A minibinder against a bacterial STAS domain protein

The target is a STAS domain-containing protein from a Gammaproteobacteria bacterium, and the sequence used here may represent one domain of it.

Target sequence: MRRAEVAEPEPTRLRAAGPGSYLLEGRLVFGTAARLLAEGEAAFAGERGVVVDLSGVTRADSAGLALLLEWSLTARSAGREIRYRNLPAEITALATLAEVRTLLE

The starting design is a helical minibinder of 76 residues: SEEEEDLTEEEKEERREAKKEFALALAVLSGVRALRSGDPESKEERKKAIKLILKENGISEEEYEKALEAALEAAQ

The site is mostly helical. A nonpolar surface runs from the target's loop residue Phe30, across Ala34, Leu37, Ala66 and Leu69, to Leu97 and Val100. Its polar residues include Ser62, Thr74 and the acidic Glu41, Glu70 and Glu99. The binder lays its first helix along this surface, while its third helix meets the region around target Phe30.

All structures and outcomes here are computed, not measured, and may be mistaken. Each design mutates the binder that has done best so far, called the working design, and its mutations are carried forward only if it scores above that binder.

1. R36K replaces binder Arg36, a first-helix residue that grazes target Ala34 and Ala38. The design scores below the working design. Lysine keeps the charge but holds no lasting contact with the target, so the longer reach of arginine may be useful here.

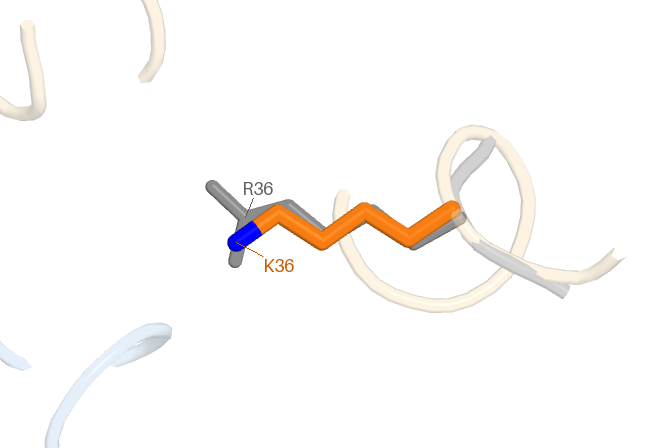
R36K, with the old side chain gray and the new one orange; target residues, blue in the close-ups, are too distant to be drawn here. In every panel, a dashed line is a polar contact in that particular model; only those that persist from model to model count as bonds in the text.

2. E21N changes binder Glu21, which lies in the first helix at the edge of contact with target Ser62. The result is about level with the working design. Asparagine makes the same marginal contact, suggesting that the negative charge contributes little.

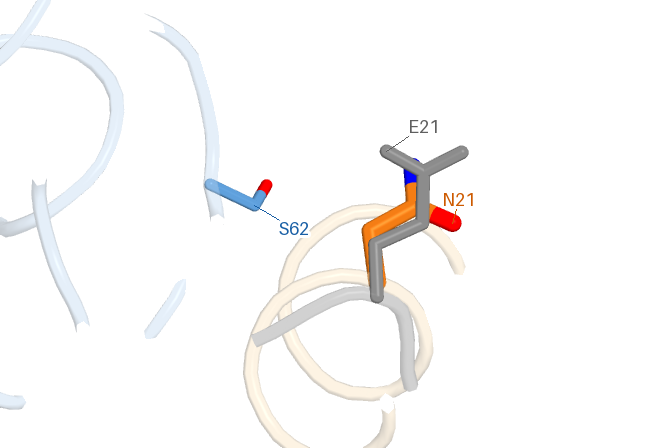
E21N beside target Ser62.

3. S30D puts an acid in place of binder Ser30, which brushes target Glu70 from the first helix. The two designs score about alike. The aspartate sits near the like charge of Glu70 at no evident cost, perhaps because water screens the pair.

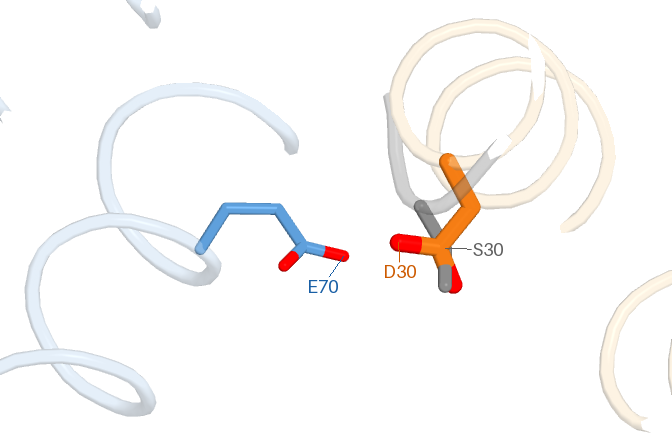
S30D beside target Glu70.

4. F22E replaces binder Phe22, whose ring extends from the first helix onto target Leu65, Ala66, Leu69, Ala98 and Val100. This scores below the working design. The binder adopts a different pose, with the glutamate only skimming target Phe30 and Gly31. A carboxylate is costly to remove from water and probably cannot stand in for the ring on this nonpolar patch.

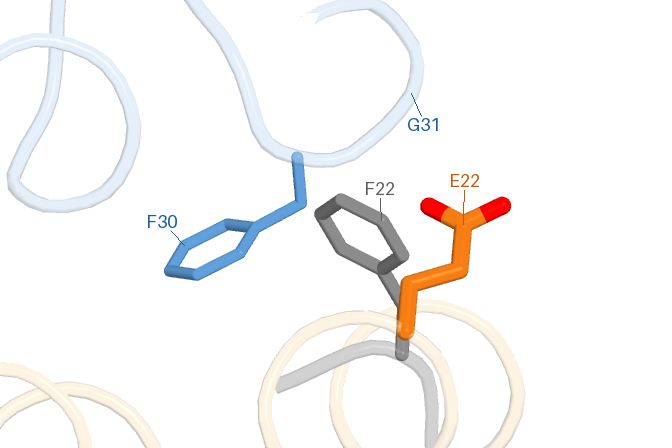
F22E with target Phe30 and Gly31.

5. V28L enlarges binder Val28, a first-helix residue resting on target Phe30. The design comes in below the working design. Leucine still meets Phe30, and binder Arg15 gains packing on target Glu99, but binder Leu29 exchanges its contact with target Leu67 for one with Phe30. The added bulk may disturb the seating of its neighbour.

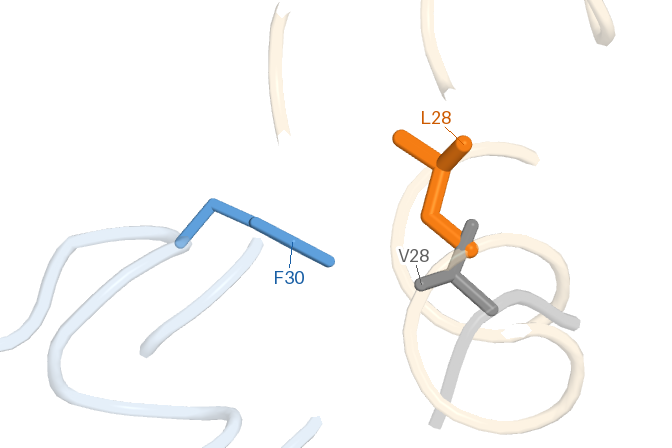
V28L with target Phe30.

6. E14Q+K19E+R33K alters three charged residues of the first helix. Binder Glu14 lies against target Leu97, and binder Lys19 touches target Ala98 and forms a salt bridge with Glu99. Binder Arg33 rests on target Leu37, pairs with Glu41 and Glu70, and hydrogen-bonds to Thr74. The combination scores far below the working design. The new Lys33 keeps the arginine's partners, whereas Gln14 nearly loses target Leu97 and Glu19 faces the like charge of target Glu99. Turning that attraction into repulsion is the likeliest cause, though it is not tested alone.

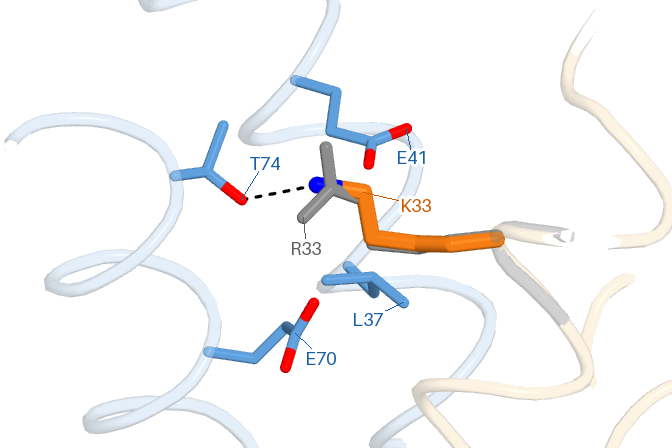
R33K with target Leu37, Glu41, Glu70 and Thr74.

7. E21H sets an imidazole ring in place of binder Glu21, with its faint contact to target Ser62. It scores below the working design. Histidine touches Ser62 just as faintly, so the contacts do not explain why it fares worse than asparagine.

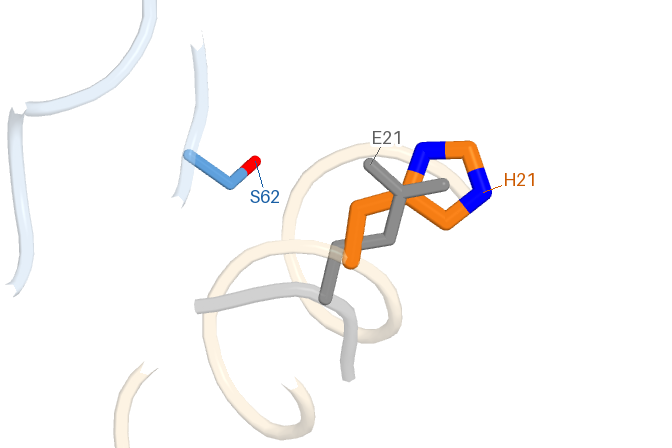
E21H beside target Ser62.

8. A25V+A71I+A75Y enlarges three binder alanines. In the first helix, Ala25 sits on target Ala63. In the third, Ala71 grazes target Phe30 and Ala34, while binder Ala75 lies on target Ala34 and Arg35. Together the mutations score far below the working design. Valine adds target Ala66, isoleucine firms up both of its contacts, and tyrosine keeps the same partners. Binder Glu21 settles against target Ser62, but binder Leu29 loses target Ala34. The combined bulk may prop the helices apart, although no single mutation can be blamed.

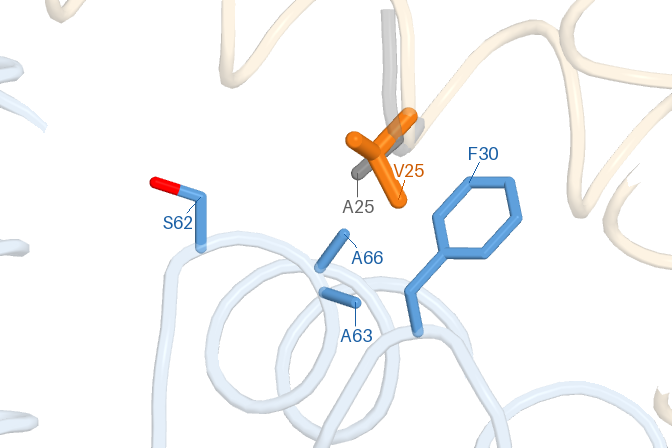
A25V with target Phe30, Ser62, Ala63 and Ala66.

9. E14L+E21Y+V28E changes three first-helix residues: Glu14 on target Leu97, Glu21 just reaching target Ser62, and Val28 on target Phe30. The design falls far below the working design. It cannot be placed reliably on the target, so its contacts are unknown. A charge forced against Phe30 is one plausible cause, but the other mutations may contribute.

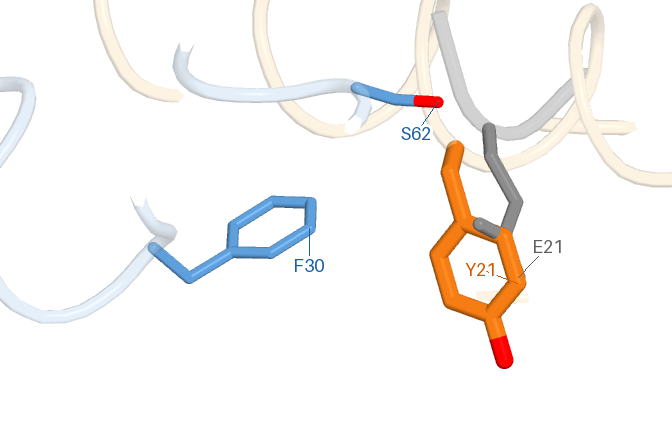
E21Y with target Phe30 and Ser62.

10. L26I swaps binder Leu26, which lies on target Ala66 and Glu70 from the first helix, for its isomer. The result scores below the working design. Isoleucine keeps Ala66 and loses Glu70. It branches closer to the backbone, a shape that may suit both this surface and the helix less well.

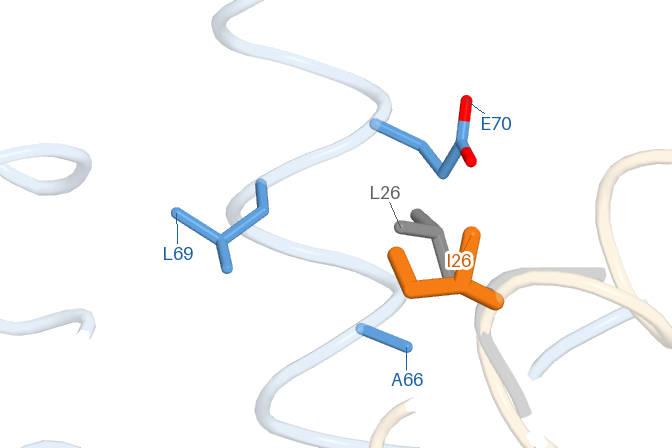
L26I with target Ala66, Leu69 and Glu70.

11. L29Q replaces binder Leu29, which projects from the first helix among target Ala33, Ala34, Leu37, Ala66, Leu67 and Glu70. This design scores far below the working design, and no dependable pose emerges. Glutamine is similar in size, but its amide probably finds too few hydrogen-bond partners in this largely nonpolar pocket.

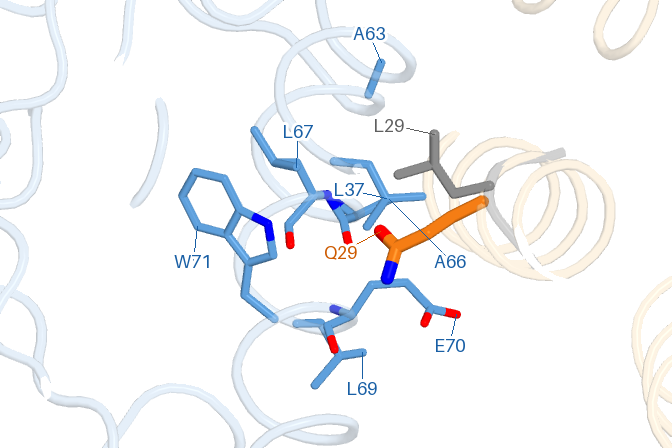
L29Q with target residues including Leu37, Ala66, Leu67 and Glu70.

12. L29T puts a shorter, branched side chain in place of the same leucine, between the target helices bearing Leu37 and Leu67. It too scores far below the working design, again with uncertain placement. Threonine would likely underfill the pocket and bury a hydroxyl. Both substitutions point to a need for nonpolar bulk here.

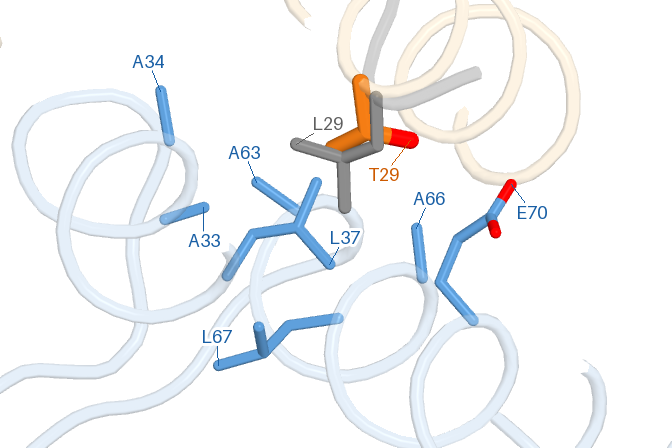
L29T with target residues including Ala33, Ala34, Leu37 and Leu67.

13. A71F introduces a ring at binder Ala71, which lightly touches target Phe30 and Ala34. The design scores below the working design. Phenylalanine presses on target Phe30, Ala33 and Ala34, but binder Leu29 loses those two alanines and binder Leu26 loses target Ala66. The third helix appears to gain its contacts at the expense of the first.

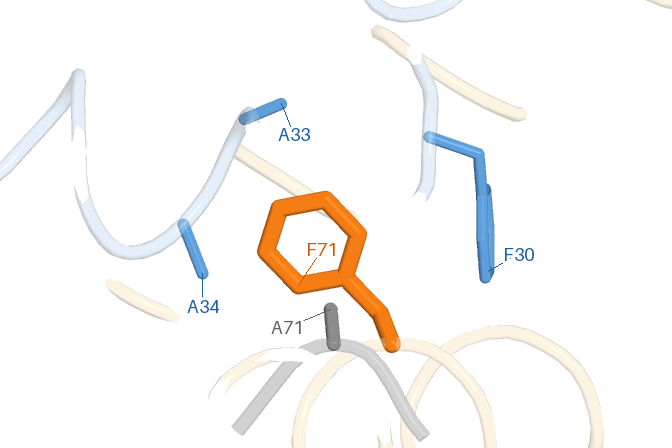
A71F with target Phe30, Ala33 and Ala34.

14. R15K+A18I+A70E spans two helices. In the first, binder Arg15 and Ala18 both touch target Leu97, and the arginine forms a salt bridge with target Glu99. Binder Ala70, in the third, has no persistent contact. The combination scores above the working design and takes its place. Lysine keeps Leu97 and the salt bridge while also lying against Glu99, isoleucine reaches target Leu94 as well as Leu97, and the new glutamate stays clear of the target. Fuller coverage of the leucines may explain the gain, but the three effects are not separated.

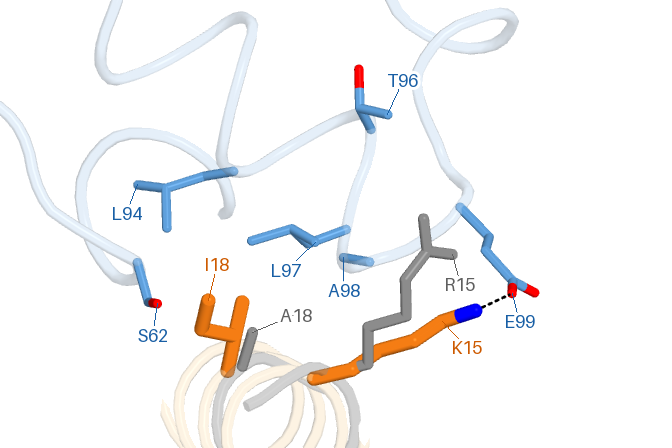
R15K and A18I with target residues including Leu94, Leu97 and Glu99.

15. L26I is applied to the new working design, in which binder Leu26 rests on target Ala66 alone. It scores below that design. Isoleucine keeps Ala66, while target Phe30 gains binder Leu24 and Ala25 as partners and loses binder Ala67. The same outcome in two backgrounds suggests a preference for the shape of leucine.

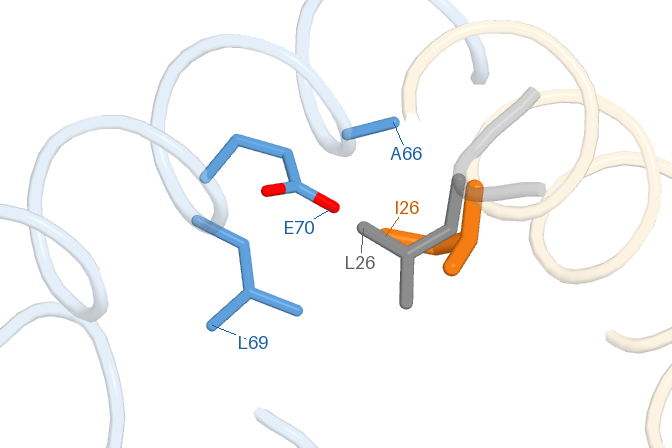
L26I with target Ala66, Leu69 and Glu70.

16. R33N shortens and neutralizes binder Arg33, which lies on target Leu37, forms salt bridges with Glu41 and Glu70, and hydrogen-bonds to Thr74. The design scores above the working design, and the mutation is carried forward. Asparagine keeps Leu37 and hydrogen-bonds to target Glu70, while binder Val32 now meets Leu37 too. Surface salt bridges often yield little once lost hydration and flexibility are paid for, and a compact amide may allow a closer fit.

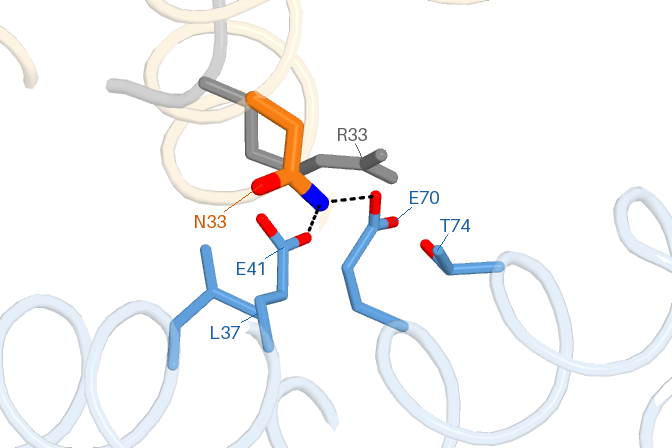
R33N with target Leu37, Glu41, Glu70 and Thr74.

17. K12E+F22E+N33R changes three first-helix residues. Binder Lys12 has no regular partner, Phe22 covers the patch around target Leu65 and Leu69, and binder Asn33 meets target Leu37 and Glu70. The outcome is far below the working design. In an altered pose, the new Glu22 lies on target Phe30 and hydrogen-bonds to the backbone of Gly31. Binder Arg33 regains its salt bridges, and Glu12 remains free. F22E alone also changes the pose, and arginine trails asparagine at position 33, so both probably contribute.

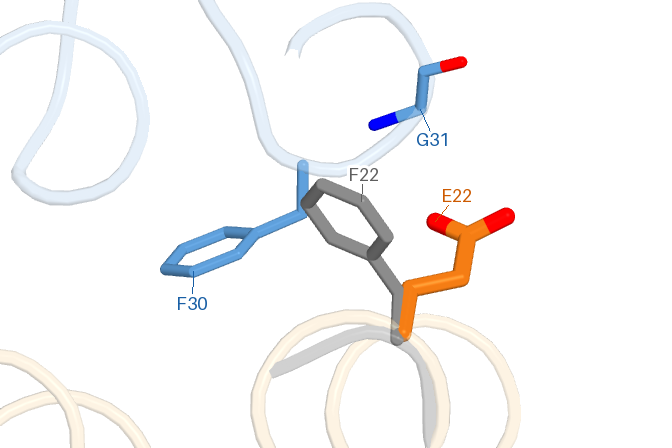
F22E with target Phe30 and Gly31.

18. A25N places an amide at binder Ala25, which sits on target Ala63. This scores above the working design and replaces it. Asparagine retains Ala63 and both touches and hydrogen-bonds to target Ser62. Binder Glu21 also closes on Ser62, binder Lys19 pairs with target Glu99, and binder Glu70 takes over from Ala67 against target Phe30. Giving the serine hydroxyl a partner is a likely source of the gain.

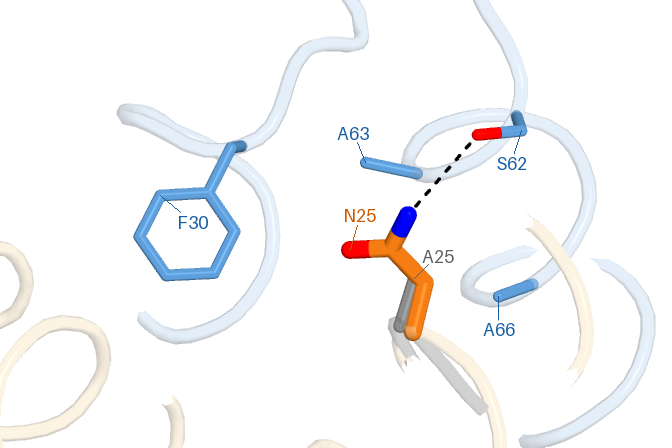
A25N with target Phe30, Ser62, Ala63 and Ala66.

19. I18W enlarges binder Ile18, which at this stage rests on target Leu97. The design scores about even with the working design and is not kept. Tryptophan spreads over target Ser62, Leu94, Leu97 and Ala98, and binder Asn33 reaches target Glu41, but binder Phe22 loses target Val100. The wider coverage may be offset by crowding of the neighbouring ring.

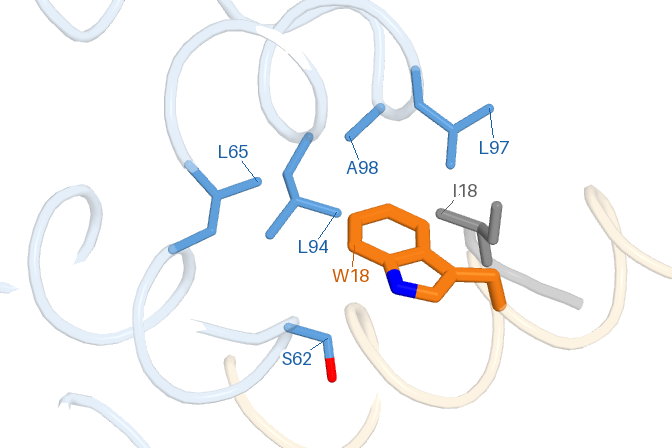
I18W with target Ser62, Leu65, Leu94, Leu97 and Ala98.

The best design overall is design 18, which carries R15K+A18I+A25N+R33N+A70E. It scores far above the starting design, and its interface is predicted with confidence.

Final sequence: SEEEEDLTEEEKEEKREIKKEFALNLAVLSGVNALRSGDPESKEERKKAIKLILKENGISEEEYEKALEEALEAAQ

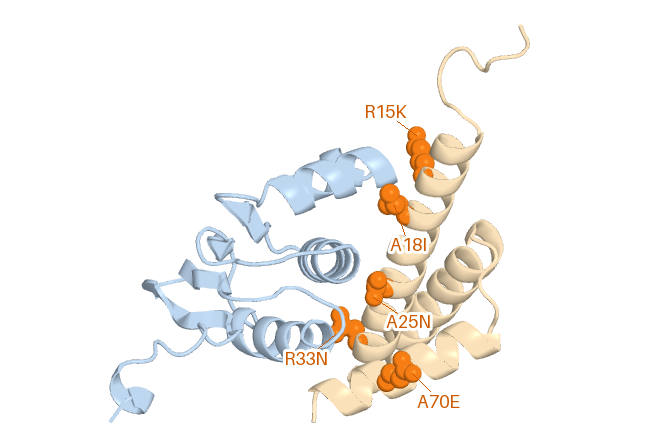
The final complex, with the target pale blue, the binder pale orange and the side chains that differ from the start as orange spheres.

The predictions favor a binder whose first helix presents a nonpolar core: Phe22 on the patch around target Leu65 and Leu69, Leu26 on target Ala66, and Leu29 between target Leu37 and Leu67. Shape appears to matter as well as hydrophobicity, since leucine is preferred to isoleucine at binder position 26, and valine to leucine at 28.

Around that core, predicted binding improves with short amides, namely binder Asn25 beside target Ser62 and binder Asn33 beside target Glu41 and Glu70. The best model also has lysines at binder positions 15 and 19 paired with target Glu99, and Ile18 on target Leu97, though their individual contributions are uncertain. Arginine is favored over lysine at binder position 36. Binder Arg46, untested by mutation, reaches from the second helix to target Glu70 and Thr74, while small third-helix residues lie against target Phe30, Gly31 and Ala34.

The predictions disfavor an acid at binder position 22, polar side chains at 29, histidine at 21 and a bulky ring at 71. Combined mutations also cast doubt on acids at 19 and 28. Larger side chains are best avoided where their new contacts would displace those of the nonpolar core.